Sequence substitutions in a nanobody modelled against the flagellar chaperone FliS

A tyrosine stands out from one helix of the flagellar secretion chaperone FliS, its aromatic ring set among acidic, polar and aliphatic neighbours. This mostly helical surface, on the protein from a Clostridiales bacterium, is the site considered here. All structures and outcomes are computed by a model that predicts and rates the interface, and none is measured.

Target sequence: MNAQYQRYQKQSVNALTSGEQLVLLFEQACVNISKSINFIEKNDIFGAHNSIIKTENIFYYLIDNLDLTYPISANLFSLYNFITDRLVQANIKKDAKILYEVQKLTCELRDTWKEAEYLSRNGASK

Starting nanobody (VHH) sequence: EVQLLESGGGLVQAGDSLRLSCAASGRTFRIKAMGWFRQAPGKEREFVAAILWSDGSTYYADSVKGRFTISRDNAKNTVYLQMNSLKPEDTAIYYCAAGTQSNSRYVPLPVAYYYWGQGTQVTVSS

A model of the two together, with the target as the first chain:
Amino acid sequence: MNAQYQRYQKQSVNALTSGEQLVLLFEQACVNISKSINFIEKNDIFGAHNSIIKTENIFYYLIDNLDLTYPISANLFSLYNFITDRLVQANIKKDAKILYEVQKLTCELRDTWKEAEYLSRNGASK
Amino acid sequence: EVQLLESGGGLVQAGDSLRLSCAASGRTFRIKAMGWFRQAPGKEREFVAAILWSDGSTYYADSVKGRFTISRDNAKNTVYLQMNSLKPEDTAIYYCAAGTQSNSRYVPLPVAYYYWGQGTQVTVSS
């Protein structure tokens, strides 16, 4: 898995988003999910909605900027679309359980891209 | 979440016309393209036609150019495939598909389409 992510980073000359920028986007998504959970616990419906929409918009950007010519991008495309569908359901239902599931997936993505970025910069002999 | 419902398939004679329709419902603001793929028995799913939401540009497989026309209802999230001069080799299951990425270079690729209908059978007898 990490080798495929590292290959994507090295080979995708037309990627709009660098590895550092990807990690920052996933970190911001994780923060927004945490805010949405807290707003739900406080019964702040507008706060929850706004934070969930911000998270969705991060994933819409990631979907729009995938280079679908790389094999790993098919899996990411499917996963990102799945996450946006779950976020919409979480927002409709104000369901913190769904948000916890999305948070786990999002933070795993952050950690995976962070490791790939580190290896790409420090890494293997070219 | 987007759901796609195809209709209009059936059994026709060579030379006949048939019109397929596909209605999208649910979270339709994410749709960037809609189109049709087909799969004959024992063959891979192949691109037929698509229309981009951004500018209404249409795309066709070479095998159907001049015979098939894709269109959309401006007021609805519905696309139509008008199939004229049908041939026995047009026999297939026709799938409606909706894509969440707008890059025209990916239009003929099935991987660019996250949402799929269940398919409608078109049979053309000689």

Numbering runs sequentially along each chain and follows no antibody scheme. The nanobody's CDR1 loop lies against that tyrosine, target Tyr60, while CDR3 reaches from target Asp64 and Leu68 across to Asn81 and Asp85. Every substitution is in the binder, and each round is compared with the parent sequence, the best design up to that point.

Round 1. The substitution is aspartate 55 to glycine, at a CDR2 position with no steady target contact. Predicted binding is essentially unchanged, and the parent is retained. Gly55 also stays clear of the target, so the lost charge probably has little bearing on the interface. Binder Tyr114 gains a hydrogen bond to the backbone of target Phe82, without evident benefit.

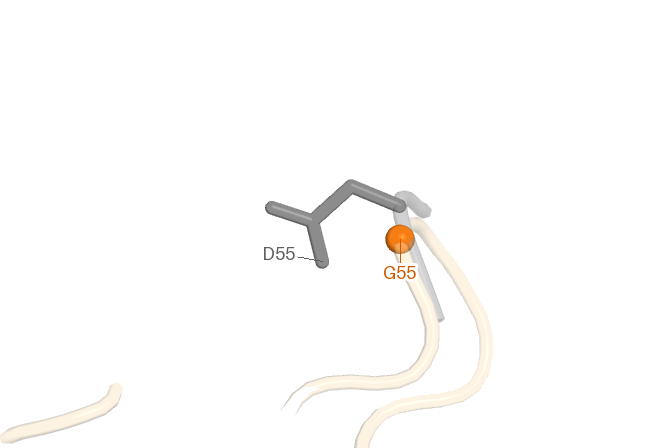
Aspartate 55 to glycine, with no target residue near enough to draw; in the close-ups, old side chains are gray, new ones orange and target residues blue. Only one of the repeated predictions is pictured each time, with dashes for its possible hydrogen bonds; a bond that most other predictions lack is treated as absent in the text.

Round 2. Lysine 32 to tyrosine in CDR1 is combined with tyrosine 106 to phenylalanine and tyrosine 114 to phenylalanine in CDR3. In the parent, Lys32 grazes target Asp64, Tyr106 hydrogen-bonds to target Asp67 and rests against Asp67 and Leu68, and Tyr114 lies on target Ser78 and Asn81. The variant is a poorer predicted binder and is set aside. The model cannot place it reliably, so its contacts are unknown. Losing a positive charge near an aspartate or losing either hydroxyl could be responsible.

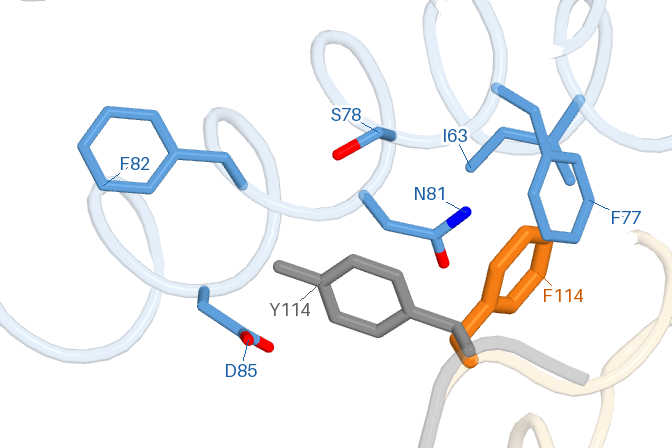
Tyrosine 114 to phenylalanine, overlaid on the parent's pose, with target Phe77, Ser78, Asn81, Phe82 and Asp85.

Round 3. Arginine 27 to isoleucine in CDR1 accompanies aspartate 55 to glycine. Asp55 is away from the target, whereas Arg27 hydrogen-bonds to target Tyr60, forms a salt bridge with Asp85 and leans on Val88. By the model, this design is more likely to bind, and it becomes the parent sequence. Neither new residue makes a steady contact, and binder Gln101 loses its packing against target Asp64 and its hydrogen bond to the Leu66 backbone. Since Gly55 alone was neutral, position 27 is the likelier source of the gain, although the contacts do not explain it.

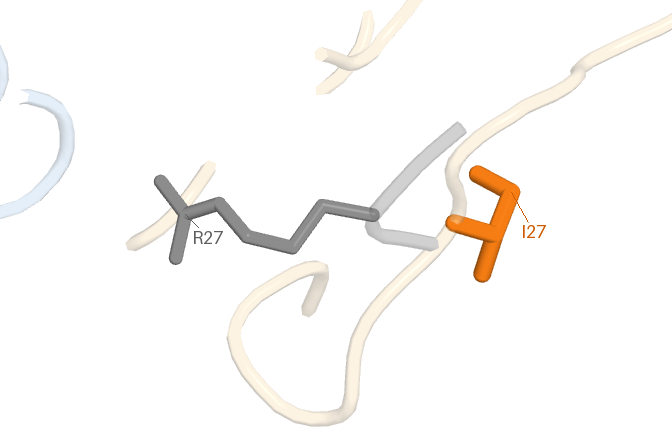
Arginine 27 to isoleucine, with the earlier binder overlaid on the variant's pose and no target residue within drawing range.

Round 4. Threonine 100 to serine and tyrosine 114 to glutamine both alter CDR3. Thr100 hydrogen-bonds to target Asn81, and Tyr114 covers Ser78, Asn81 and Phe82 on the same helix. Predicted binding is much weaker, and both substitutions are dropped. No dependable binding pose emerges. Serine keeps a hydroxyl but lacks threonine's methyl group, and glutamine has no flat ring to lay on the helix, so either may loosen the fit around Asn81.

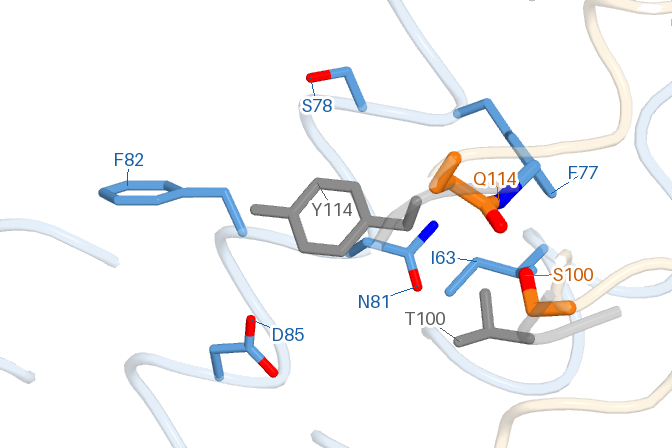
Tyrosine 114 to glutamine and threonine 100 to serine, with target Phe77, Ser78, Asn81, Phe82 and Asp85.

Round 5. Alanine 33 to valine in CDR1 is paired with tyrosine 106 to threonine. Ala33 has no lasting target contact, while Tyr106 hydrogen-bonds to target Asp67 and packs against Asp67 and Leu68. The model finds the variant about as likely to bind as the parent, which stays in place. Val33 remains off the interface, Thr106 touches only Leu68, and binder Gln101 recovers its hydrogen bond to the target Leu66 backbone. The Asp67 contact appears dispensable, though opposing effects of the two substitutions could be cancelling.

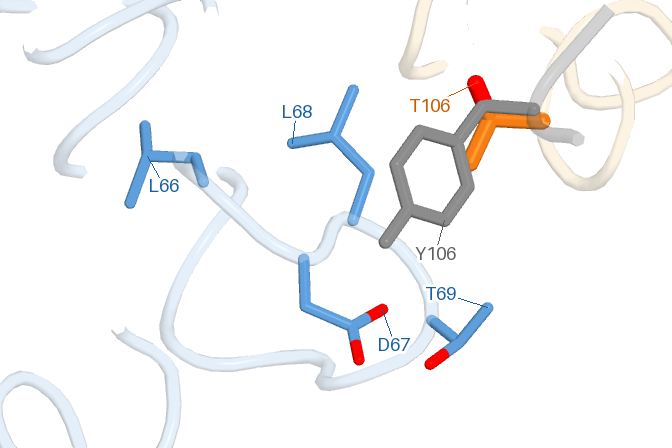
Tyrosine 106 to threonine beside target Leu66, Asp67, Leu68 and Thr69.

Round 6. The substitutions are arginine 30 to valine in CDR1 and tyrosine 106 to valine. Arg30 lies against target Tyr60, and Tyr106 engages target Asp67 and Leu68. The result is a far poorer predicted binder, and it is discarded. Its position on the target is too uncertain to assign contacts. Threonine, similar in shape to valine, was tolerated at 106 in round 5, so suspicion falls on the loss of the long, charged Arg30, although neither valine is tested alone.

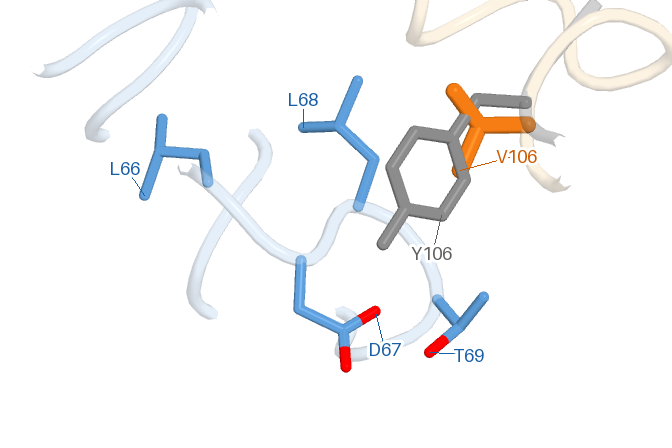
Tyrosine 106 to valine, shown with the target loop from Leu66 to Thr69.

Round 7. Alanine 33 to valine is made by itself, at a position that does not steadily touch the target. Predicted binding is stronger, and Val33 enters the parent sequence. The valine makes no contact of its own, but binder Ile27 now packs against target Val88 and binder Arg30 hydrogen-bonds to target Asn81. The larger, branched side chain may adjust how CDR1 sits. The absence of a gain in round 5 suggests that Thr106 offset this effect there.

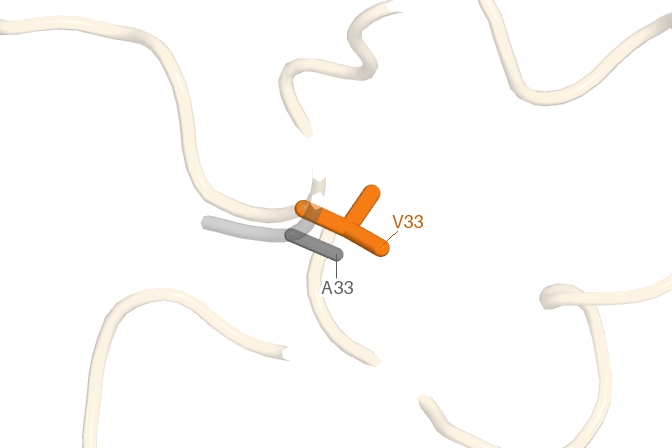
Alanine 33 to valine, with no target residue close enough to appear.

Round 8. Isoleucine 31 to leucine in CDR1 is combined with tyrosine 106 to threonine. Ile31 has no steady partner on the target, and Tyr106 still contacts target Asp67 and Leu68. There is no appreciable change in predicted binding, so neither is kept. Leu31 stays out of contact and Thr106 rests on Leu68. Binder Gln101 gains packing against Leu68 and a hydrogen bond to the Leu66 backbone. Binder Arg30 trades hydrogen bonds to target Asn81 and Thr84, and a salt bridge with Asp85, for a salt bridge with Asp64. The two arrangements seem to be of similar value.

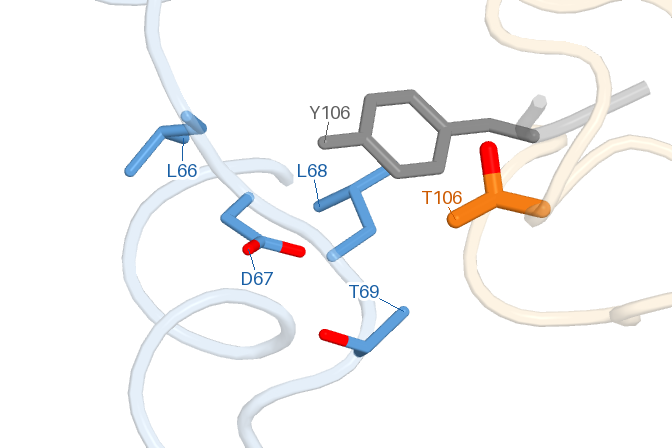
Tyrosine 106 to threonine, drawn with target Asp67, Leu68 and their neighbours Leu66 and Thr69.

Round 9. The only substitution is tyrosine 114 to asparagine, replacing the ring that lies on target Ser78 and Asn81. This design is much less likely to bind, by the model, and the parent keeps its tyrosine. Asn114 touches Phe77 and Asn81 but not Ser78. A short amide probably cannot cover the helix as a broad ring does, which would also fit the glutamine variant of round 4. Ring size may not be the whole requirement, since the round 2 variant carrying phenylalanine here also lost ground.

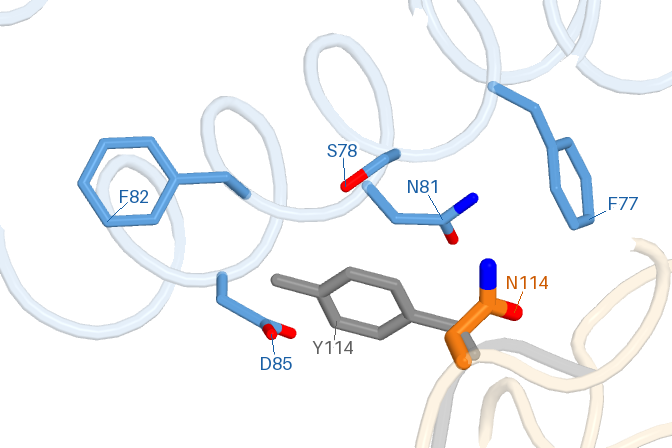
Tyrosine 114 to asparagine, with target Phe77, Ser78, Asn81, Phe82 and Asp85.

Round 10. Tyrosine 106 to phenylalanine removes the hydroxyl from a residue that hydrogen-bonds to target Asp67 and lies against Asp67 and Leu68. The variant is neither a better nor a poorer predicted binder, and the parent is unchanged. Phe106 packs against Asp67, Leu68 and Thr69, while binder Gln101 gains the hydrogen bond to the target Leu66 backbone. The hydroxyl thus seems unnecessary, which points to position 32 or 114 as the cause of the decline in round 2.

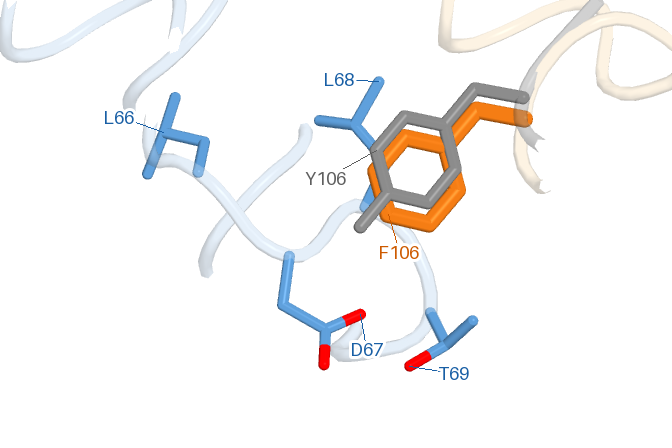
Tyrosine 106 to phenylalanine next to target Leu66, Asp67, Leu68 and Thr69.

Round 11. Three CDR3 substitutions are made: threonine 100 to leucine, tyrosine 106 to threonine and tyrosine 115 to valine. Thr100 and Tyr115 each hydrogen-bond to and press against a target residue, Asn81 and Asp85 respectively, and Tyr106 meets Asp67 and Leu68. Predicted binding becomes far weaker, and the set is rejected. The model settles on no trustworthy pose. As Thr106 is tolerated in other variants, the likelier cause is placing nonpolar side chains opposite Asn81 and Asp85, though the two cannot be separated.

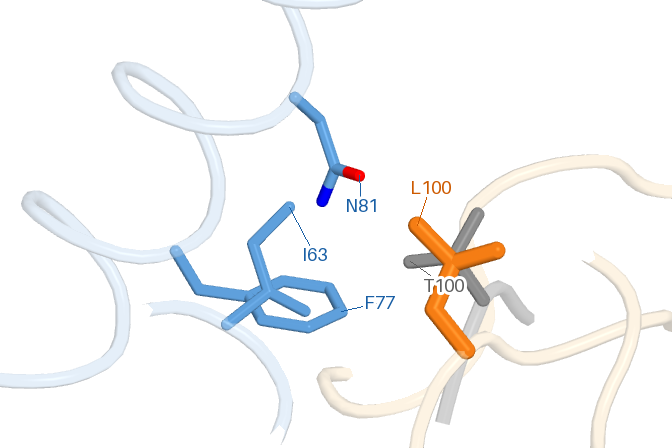
Threonine 100 to leucine, with target Ile63, Phe77 and Asn81.

Round 12. Isoleucine 27 to tyrosine is combined with tyrosine 106 to threonine and, also in CDR3, proline 108 to arginine. Ile27 rests on target Val88, Tyr106 contacts target Asp67 and Leu68, and Pro108 has no steady contact. The variant is a better predicted binder, and all three substitutions pass into the parent sequence. Tyr27 keeps the Val88 contact, Thr106 touches Leu68, and Arg108 stays off the target. As in round 8, binder Arg30 leaves target Asn81, Thr84 and Asp85 for a salt bridge with Asp64, and Gln101 bonds to the Leu66 backbone. That rearrangement brought no gain before, so the ring at 27 or the added charge near an acidic surface may contribute, but neither is isolated.

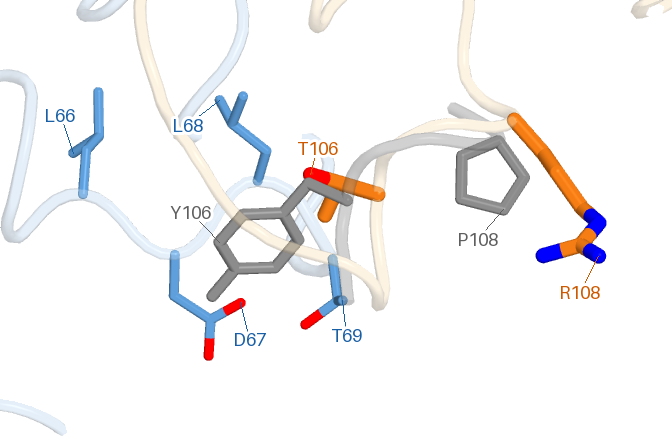
Tyrosine 106 to threonine and proline 108 to arginine, with target Leu66, Asp67, Leu68 and Thr69.

Round 13. Arginine 30 to glycine is paired with leucine 109 to valine in CDR3. Arg30 lies on target Tyr60 and forms a salt bridge with Asp64, whereas Leu109 only brushes target Leu68. The model rates the variant much less likely to bind, and it is not carried forward. Gly30 scarcely reaches Tyr60, and Val109 has no steady contact. Binder Gln101 and the Ser102 backbone now contact target Asp64, and Tyr114 reaches target Phe77, without making up the loss. Removal of the arginine's packing and charge is the likelier cause, in line with round 6.

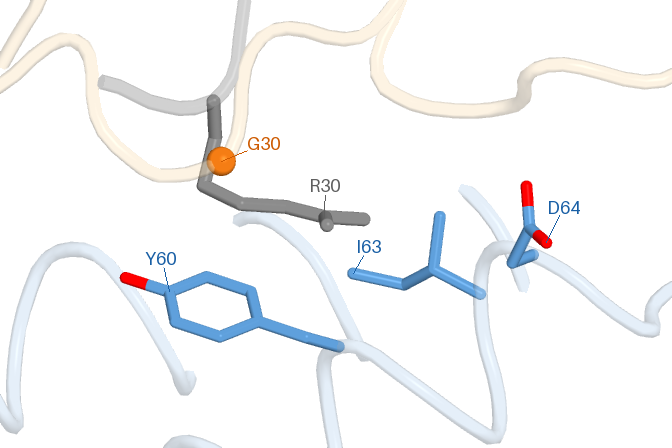
Arginine 30 to glycine, with target Tyr60, Ile63 and Asp64.

Round 14. Phenylalanine 29 to threonine in CDR1 joins arginine 30 to glycine and leucine 109 to valine. In the parent, Phe29 lightly touches target Tyr60, Arg30 engages Tyr60 and Asp64, and Leu109 grazes Leu68. Predicted binding is again much weaker, and the parent stands. Thr29 packs against Tyr60, Gly30 hardly meets it, and Val109 is out of contact. Binder Gln101 packs against target Asp64, and Ser102 hydrogen-bonds to it through both backbone and side chain. These neutral partners apparently cannot replace what the substitutions at 30 and 109 remove.

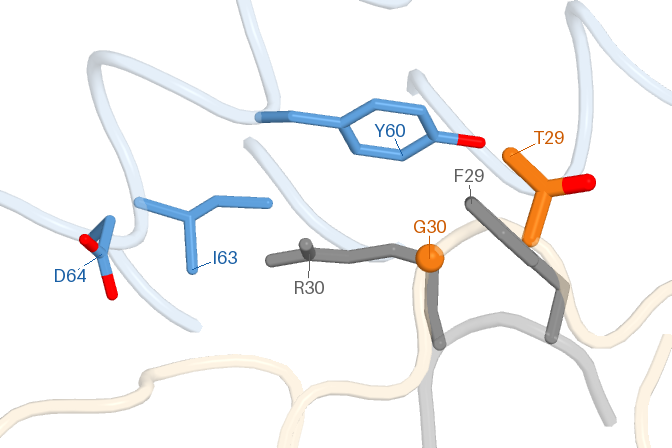
Arginine 30 to glycine and phenylalanine 29 to threonine, with target Tyr60, Ile63 and Asp64.

Round 15. Valine 111 to isoleucine and tyrosine 115 to phenylalanine are made together in CDR3. Val111 sits on target Ala74, and Tyr115 hydrogen-bonds to and packs against target Asp85. The outcome is a much poorer predicted binder, and neither substitution is adopted. Ile111 still meets Ala74, but Phe115 loses the hydrogen bond and only skims Asp85. Binder Arg30 shifts from target Asp64 to Asn81 and Thr84, and Tyr114 loses target Ser78. The missing hydroxyl is a plausible cause, consistent with round 11, although extra bulk at 111 may also displace the loop.

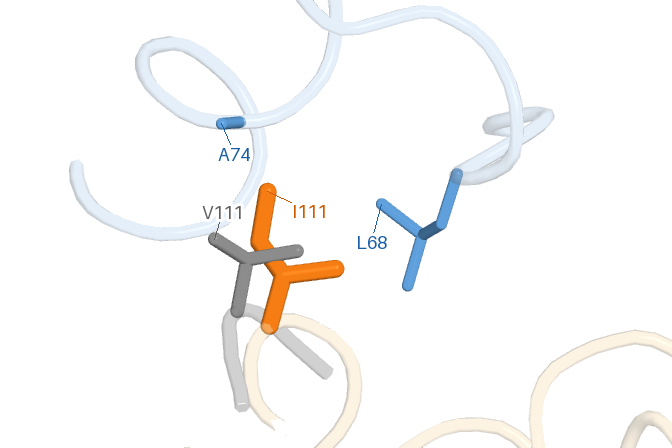
Valine 111 to isoleucine, with target Leu68 and Ala74.

The best design overall comes from round 12 and carries Tyr27, Val33, Gly55, Thr106 and Arg108. Its predicted binding is much stronger than that of the starting nanobody, although the modelled interface is only moderately confident.

Final sequence: EVQLLESGGGLVQAGDSLRLSCAASGYTFRIKVMGWFRQAPGKEREFVAAILWSGGSTYYADSVKGRFTISRDNAKNTVYLQMNSLKPEDTAIYYCAAGTQSNSRTVRLPVAYYYWGQGTQVTVSS

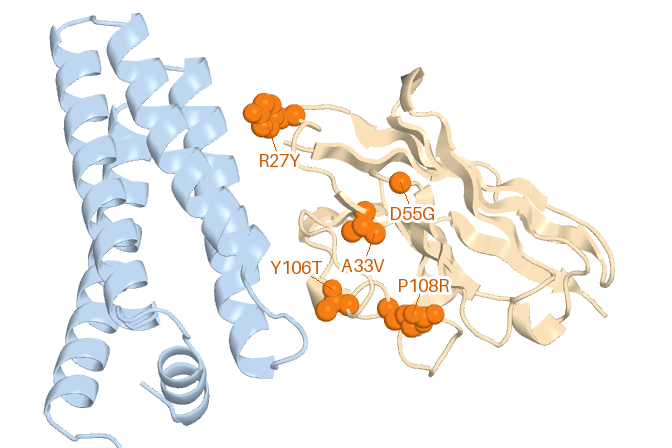
The whole final complex, with the target in pale blue, the binder in pale orange and side chains that differ from the start as orange spheres.

Against this surface of FliS, the predictions favor a CDR3 that offers tyrosine at 114 to cover target Ser78 and Asn81, tyrosine at 115 to hydrogen-bond to Asp85, and threonine at 100 to hydrogen-bond to Asn81. Binder Val111 fits against target Ala74, and Gln101 holds the backbone of target Ile63 and Leu66. In CDR1, they favor arginine at 30, spanning target Tyr60 and Asp64, and valine at 33, which seems to act indirectly. Position 27, near target Val88, does better in designs with isoleucine or tyrosine than with arginine, while 106 accepts tyrosine, phenylalanine or threonine against target Leu68.

The clearest thing to avoid is asparagine at 114. The predictions also disfavor short side chains at 30 and loss of the hydroxyl at 100 or 115, though that evidence comes from combined substitutions. Framework Glu1 lies close to the like-charged target Asp85, a possible liability that remains untested.